Nanobody Recognition of a DUF3892 Domain-Containing Protein: A Case Study

The target is a bacterial DUF3892 domain-containing protein, possibly shown as a single domain of a longer chain.

Target sequence: MADVQVTCINKRDRNSTHEGITHLGNPNSANGGWKWTRAQVIASIEAKDNTFYTMVNGNRGNIGVVDGPNGKYVRTYADGKWNDNLLALPECS
Starting nanobody sequence, numbered sequentially from its first residue: QVQLVESGGGLVQAGGSLRLSCAASGFTRPPANRYWYRQAPGKEREWVAAIISTDGSAEYADSVKGRFTISRDNAKNTVYLQMNSLKPEDTAVYYCYVMRGRQYWGQGTQVTVSA

Folding the sequences together gives this model.
Amino acid sequence: MADVQVTCINKRDRNSTHEGITHLGNPNSANGGWKWTRAQVIASIEAKDNTFYTMVNGNRGNIGVVDGPNGKYVRTYADGKWNDNLLALPECS
Amino acid sequence: QVQLVESGGGLVQAGGSLRLSCAASGFTRPPANRYWYRQAPGKEREWVAAIISTDGSAEYADSVKGRFTISRDNAKNTVYLQMNSLKPEDTAVYYCYVMRGRQYWGQGTQVTVSA
């Protein structure tokens, strides 16, 4: 399964939690920058086309799909536990 | 190695139709999702359509919804974009796209819609 690094997000507003993440991207990806909607990332994960990850302070976070009461969203997890490392990423341009 | 090859572009009058093809080869496992993007002169590349294999759904940008239809032939590892009721605004280079660890783009096929 191919592995893709995410280095930026967009949120509905600056106080949004994970449910408010609207886009994920990487402007410095080796063969060109990209920015996807949350739905595109979820579809890629569920199709098993890619896995997605973050690197925060040298620590890998895996991006997973959460089926929440208001629909699916994404969140990082490491060592079997969800965390907030996605929210620490800078805003995509 | 990995290749995406578009074909089917050309010059057509407004109101006309074209069918684009994207043949994929060289992937160890065929990509489940396939995407079409386009880029008009002086503009940024924009998403047009996607086919999602896990649930079989097709998704479209609002500007093409109802006019364009994406479909696939799994035996040929090929995705099609049927473009109907074409407008001059649809003039662009159309690119096939796959994300599998990295971005893969086809060479593009020119679509020109005259008034």

Every structure and outcome described here was computed, with binding judged from modelled complexes; none was measured.

1. The first mutant carried G101S, in CDR3. Note on G101S: predicted binding went down, by a wide margin. In the starting design, the backbone of G101 hydrogen-bonded to target N50, on a strand. With serine there, the model settled on no trustworthy placement, so the fate of that bond cannot be read. One plausible reason is size, since serine adds a side chain where glycine has none. The starting design remained the current lead.

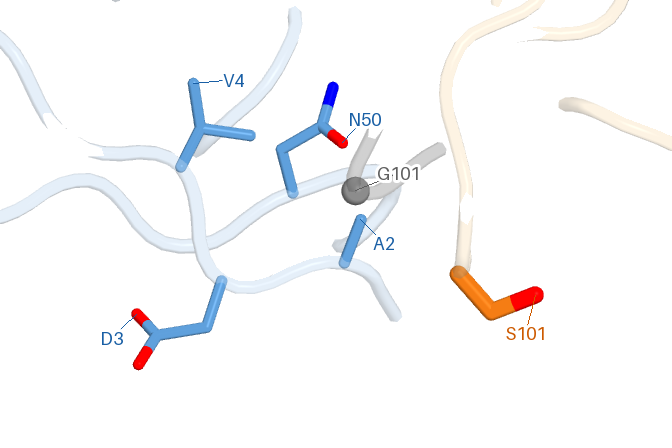
Close-up of G101S near target residues A2, D3, V4 and N50, with the old side chain in gray, the new one in orange and the target's residues in blue. Throughout, dashed lines are the polar contacts of just the one model drawn; the discussion ignores those that don't recur across predictions.

2. The next mutant combined P31S in CDR1 with M99F in CDR3. P31S + M99F, placed in the current lead, was predicted to shift binding favorably. Residue 31 made only slight contact with target D49 before and after. F99 kept M99's packing against target V4, W34 and W36, and its backbone hydrogen bond to N50. Binder A32 and R100 lost hydrogen bonds to D49, so the gain did not come from more contacts. An aromatic ring probably suits this tryptophan-rich surface, but the two replacements were not separated. Both were carried forward.

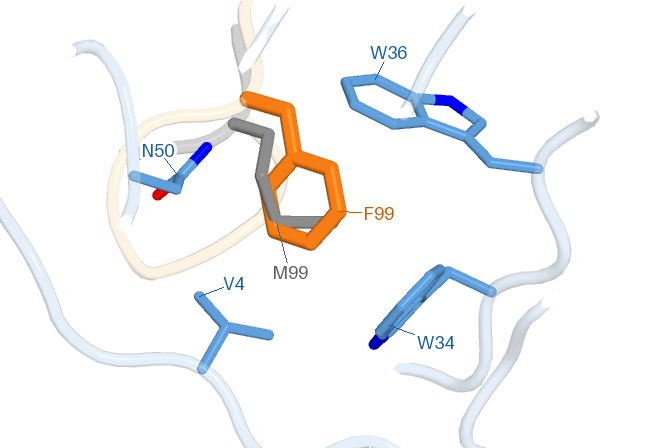
Close-up of M99F with target residues V4, W34, W36 and N50.

3. Y35W, in CDR1, came next. Relative to the current lead, Y35W seemed to leave complex formation unaffected, as far as the prediction could tell. Y35 had packed on target W36; W35 did the same and also reached Q40, on a helix. Nearby, binder Y37 and Y97 gained hydrogen bonds to the target, while Q103 lost one to G32. Tryptophan is larger but still aromatic, which may be why it was tolerated. The replacement was not adopted.

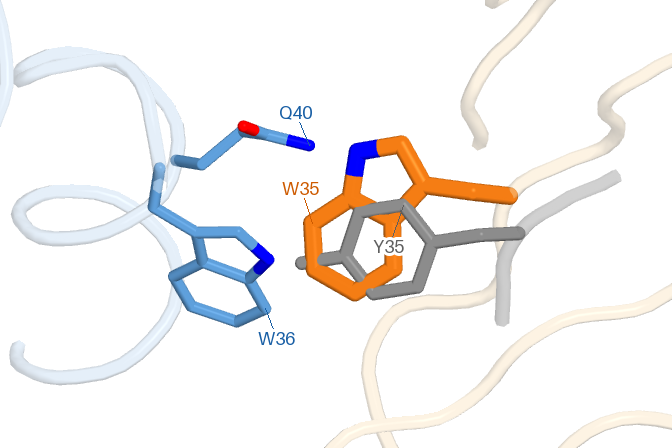
Close-up of Y35W with target residues W36 and Q40.

4. F99H tested a polar ring in CDR3. Binding outlook for F99H: likely negative, and strongly so, according to the model. F99 had packed on target V4, W34 and W36. No reliable pose emerged for the histidine mutant, so its contacts are unknown. Histidine is aromatic but more polar than phenylalanine, and that polarity may be poorly suited to a greasy contact. F99 stayed in the lead.

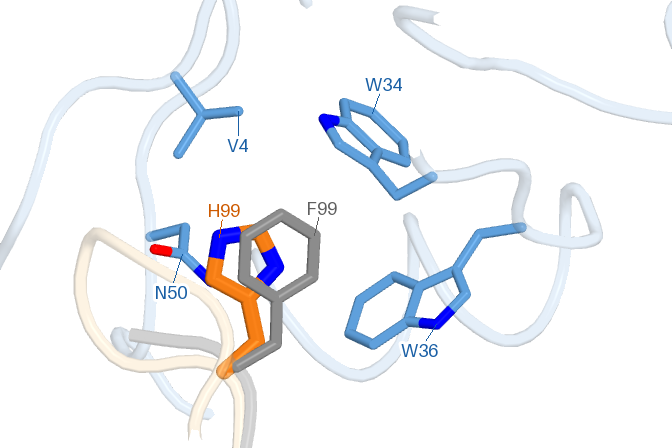
Close-up of F99H, laid onto the earlier design's pose, with target residues V4, W34, W36 and N50.

5. Y35W then returned, paired with F99L. Seemingly, the Y35W + F99L mutant's predicted affinity for the target was much lower than that of the current lead. W35 now packed on target Q40 but no longer on W36. L99 kept W34, W36 and the backbone bond to N50, yet lost V4. Because Y35W alone had been neutral, suspicion falls on F99L, perhaps because leucine is smaller and not aromatic, though an effect of the pairing cannot be excluded. Neither replacement was kept.

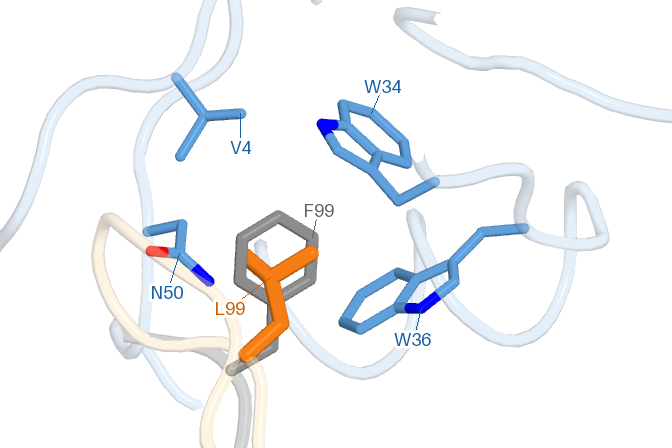
Close-up of F99L with target residues V4, W34, W36 and N50.

6. N33I placed a hydrophobic side chain in CDR1. In the N33I mutant, the binder's predicted hold on the target was stronger. The side chain of N33 had hydrogen-bonded to the backbone of target A43. I33 gave up that bond and packed instead on A43 and A47, two small residues on a helix, while its own backbone kept its bond to D49. Binder R100 lost a salt bridge with D49, so the improvement came despite a lost charge pairing. Isoleucine probably matches the nonpolar alanines better than asparagine does. I33 joined the lead.

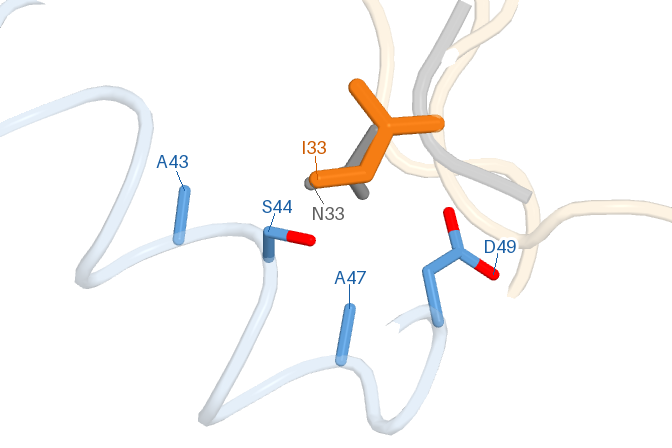
Close-up of N33I with target residues A43, S44, A47 and D49.

7. T28R in CDR1 and I52V in CDR2 were made together. Note on T28R + I52V: predicted binding stayed put. Neither position had a steady contact with the target in the current lead, and neither gained one. That fits the outcome, since even the added positive charge of arginine had no settled partner. The lead was unchanged.

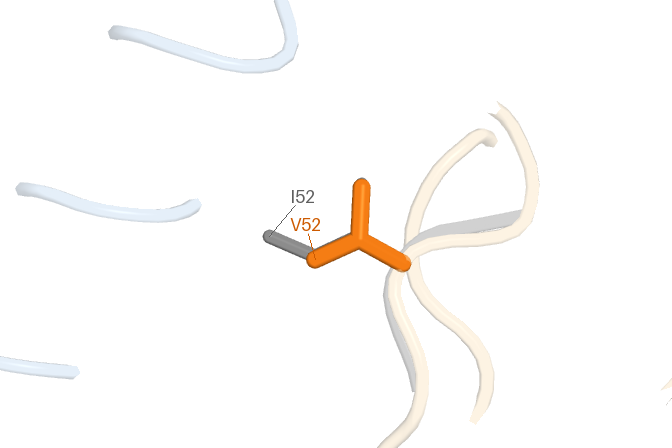
Close-up of I52V, where no target residue is close enough to be drawn.

8. A32N, in CDR1, was joined with F99S, in CDR3. A32N + F99S, placed in the current lead, was predicted to shift binding unfavorably, and by a large amount. A32 had offered a backbone hydrogen bond to target D49, and F99 had packed on V4, W34, W36 and N50. The mutant's pose was too uncertain to show what survived. Serine is small and polar, so loss of the ring's packing is a likely contributor, but the share owed to A32N is unknown. Both were dropped.

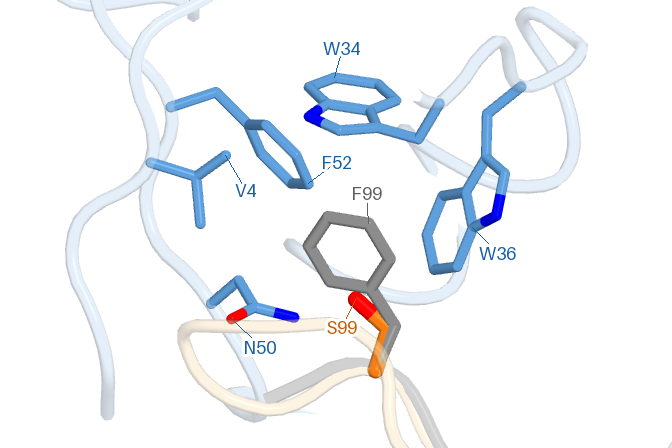
Close-up of F99S, laid onto the earlier design's pose, with target residues V4, W34, W36, N50 and F52.

9. Three replacements followed together: I52V in CDR2, with Y97F and R102L in CDR3. Relative to the current lead, I52V + Y97F + R102L seemed to favor complex formation, by the model's account. V52 again had no steady target contact. F97 lost Y97's hydrogen bond to target W36 and kept only a light touch on it. R102 had both bonded to and packed on N31, in a loop; L102 retained just the packing. Fewer polar contacts here did not mean a poorer prediction, and the contacts do not explain the gain or show which replacement supplied it. All three were carried forward.

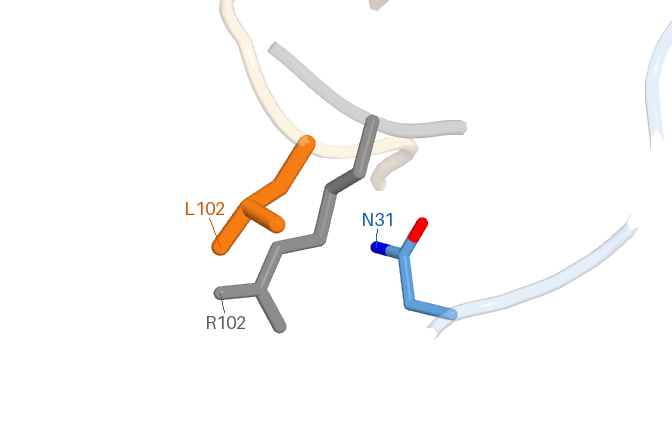
Close-up of R102L with target residue N31.

10. Three CDR1 positions changed next: R29V, S31Y and A32T. Binding outlook for R29V + S31Y + A32T: likely neutral, again as a prediction. V29 lost R29's faint contact with target M1 and K48, and Y31, like S31, made only slight contact with D49. T32 kept A32's packing on A47 and backbone bond to D49, while its side chain added hydrogen bonds to both residues. Those extra bonds brought no predicted benefit, perhaps because they offset losses elsewhere. The lead stood.

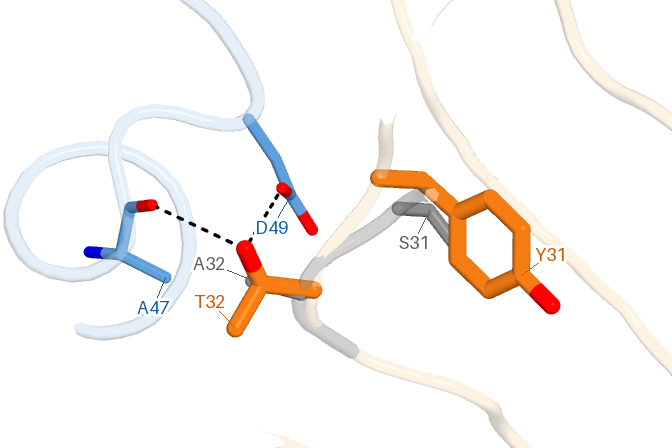
Close-up of A32T and S31Y with target residues A47 and D49.

11. Y35R in CDR1 was combined with L102A in CDR3. Seemingly, the Y35R + L102A mutant's predicted affinity was far lower than that of the current lead. R35 still packed on target W36, but A102 only grazed A30 and N31, where L102 had packed on N31. Binder Y37 also lost its hydrogen bond to W36. The smaller alanine plausibly left contact unfilled, while arginine brought charge to an aromatic position; the two effects cannot be divided. Neither entered the lead.

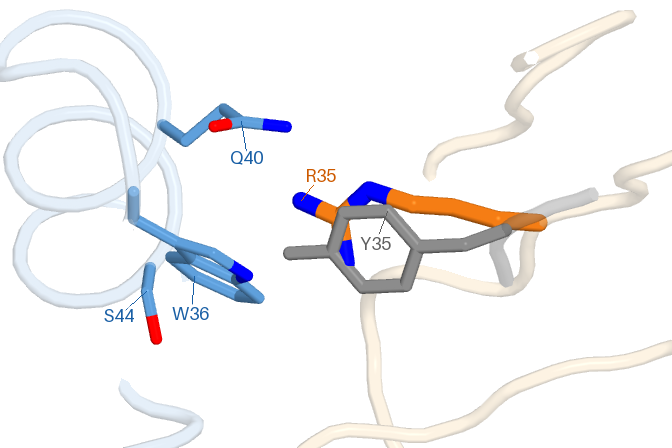
Close-up of Y35R with target residues W36, Q40 and S44.

12. F99L was then made alone. In the F99L mutant, the binder's predicted hold on the target was much weaker. The whole pose shifted: L99 packed on target W36 and F52, no longer on V4 or W34, although its backbone bond to N50 persisted. Binder S31 and R100 gained polar contacts with D49, without rescuing the prediction. Leucine is hydrophobic, so greasiness alone seems insufficient here; the lost ring is a likely cause. F99 was retained.

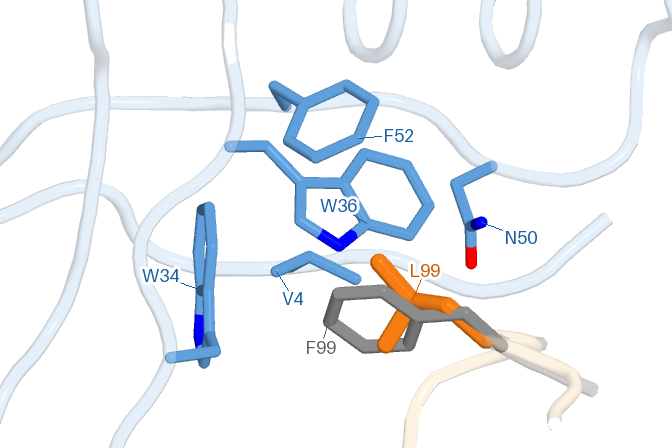
Close-up of F99L with target residues V4, W34, W36, N50 and F52.

13. F99V put a still smaller hydrophobic side chain at the same place. Note on F99V: predicted binding went down, again by a wide margin. The model gave no dependable pose, so only the lead's contacts, with target V4, W34, W36 and N50, can be described. Valine's small size probably leaves much of that surface uncovered. The lead kept its phenylalanine.

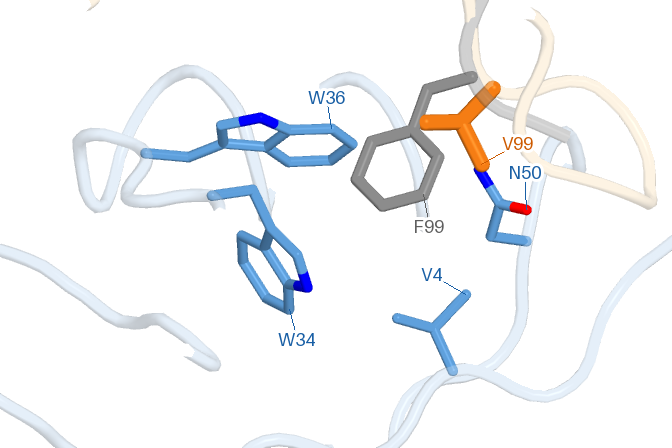
Close-up of F99V with target residues V4, W34, W36 and N50.

14. Y35F, F97M and L102Y were introduced together. Y35F + F97M + L102Y, placed in the current lead, was predicted to shift binding unfavorably, and heavily. Y35 had packed on target W36, F97 had touched it lightly, and L102 had packed on N31. With no believable pose for the mutant, the contacts cannot say which replacement did the harm. All three were discarded.

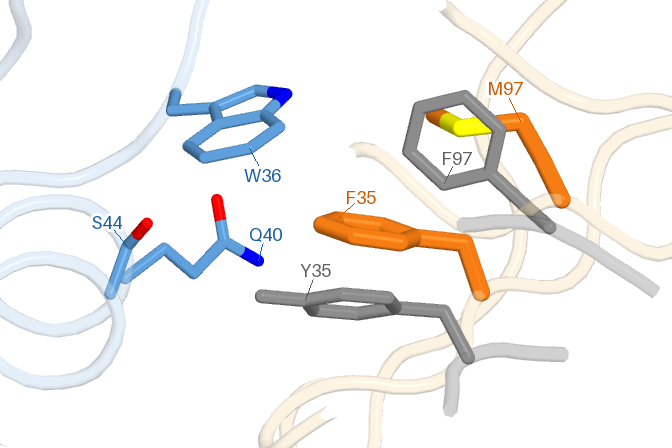
Close-up of Y35F and F97M with target residues W36, Q40 and S44.

15. I33L in CDR1 was paired with Q103H in CDR3. Relative to the current lead, I33L + Q103H seemed to disfavor complex formation strongly, in the model's judgment. L33 kept I33's packing on target A43 and A47, added S44, and held the backbone bond to D49. H103 kept its backbone bond to N31 and packing on W34, but lost the side-chain bonds Q103 had made to N31 and the backbone of G32. Those losses may explain the result, though I33L was not tested alone. The lead was unaltered.

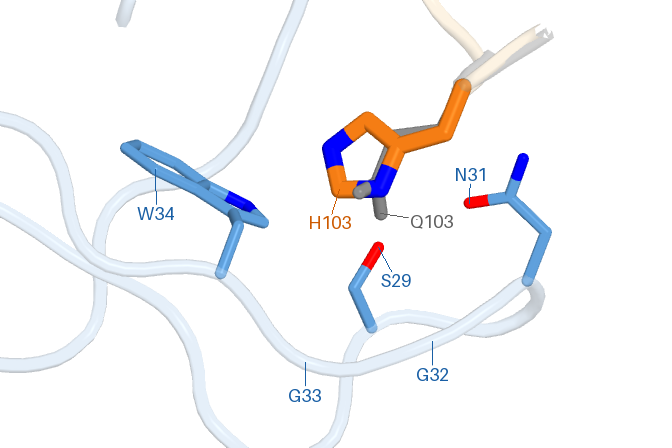
Close-up of Q103H with target residues S29, N31, G32, G33 and W34.

16. G101P returned to the CDR3 glycine. Binding outlook for G101P: likely negative, with a large predicted drop. G101 had made its backbone hydrogen bond to target N50; the proline mutant had no confidently placed interface to compare. Proline is bulkier and more rigid than glycine, and its nitrogen has no hydrogen to donate, any of which might matter. Glycine stayed.

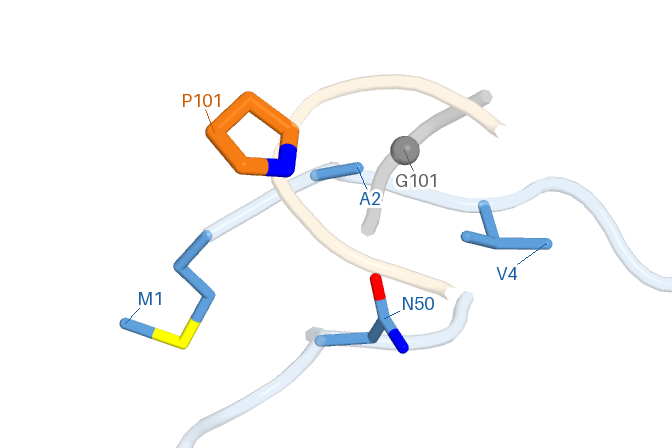
Close-up of G101P with target residues M1, A2, V4 and N50.

17. G101N tried a polar side chain there. Seemingly, the G101N mutant's predicted affinity was far lower than that of the current lead. The model could not place it confidently, leaving the backbone bond to target N50 unverified. Asparagine, like serine and proline, is larger than glycine, which may be the shared difficulty. The replacement was rejected.

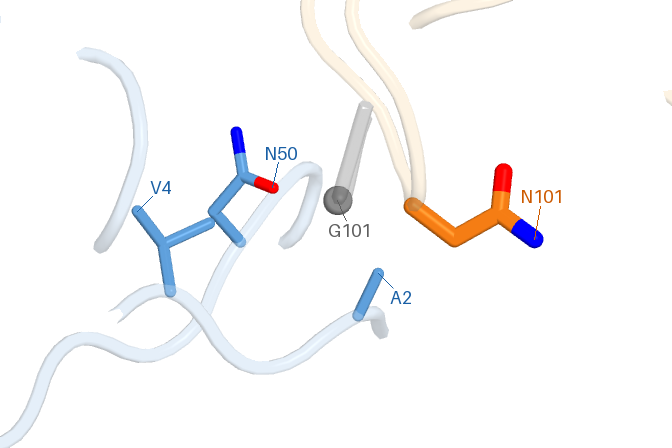
Close-up of G101N, laid onto the earlier design's pose, with target residues A2, V4 and N50.

The best design overall was therefore the lead formed by I52V + Y97F + R102L, which also carried P31S, M99F and N33I. It was predicted to bind far better than the starting design.

Final nanobody sequence: QVQLVESGGGLVQAGGSLRLSCAASGFTRPSAIRYWYRQAPGKEREWVAAIVSTDGSAEYADSVKGRFTISRDNAKNTVYLQMNSLKPEDTAVYYCFVFRGLQYWGQGTQVTVSA

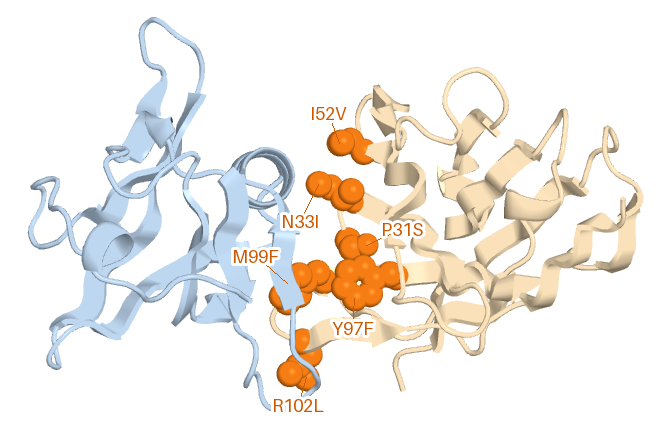
The whole final complex, with the target in pale blue, the binder in pale orange and the side chains that differ from the start as orange spheres.

What this target wants from a binder

The predictions favor a large, nonpolar aromatic side chain at binder position 99, facing target V4, W34 and W36. Leucine, valine and histidine each fared far worse there alone, as did serine alongside A32N. They also favor glycine at 101, where serine, proline and asparagine all failed in the model.

At 33, isoleucine facing target A43 and A47 was preferred to asparagine; leucine remains unresolved, having been tried only with Q103H. An aromatic residue at 35 suits target W36: tryptophan matched tyrosine, whereas phenylalanine and arginine appeared only in losing combinations. Leucine at 102 and glutamine at 103 are sensible to keep near target N31, though their alternatives were never isolated. Positions 28, 29, 31 and 52 look more permissive.

Best avoided are small or polar side chains at 99 and any side chain at 101. Added hydrogen bonds should not be counted as gains in themselves, since the modelled contacts and the predicted outcomes often disagreed.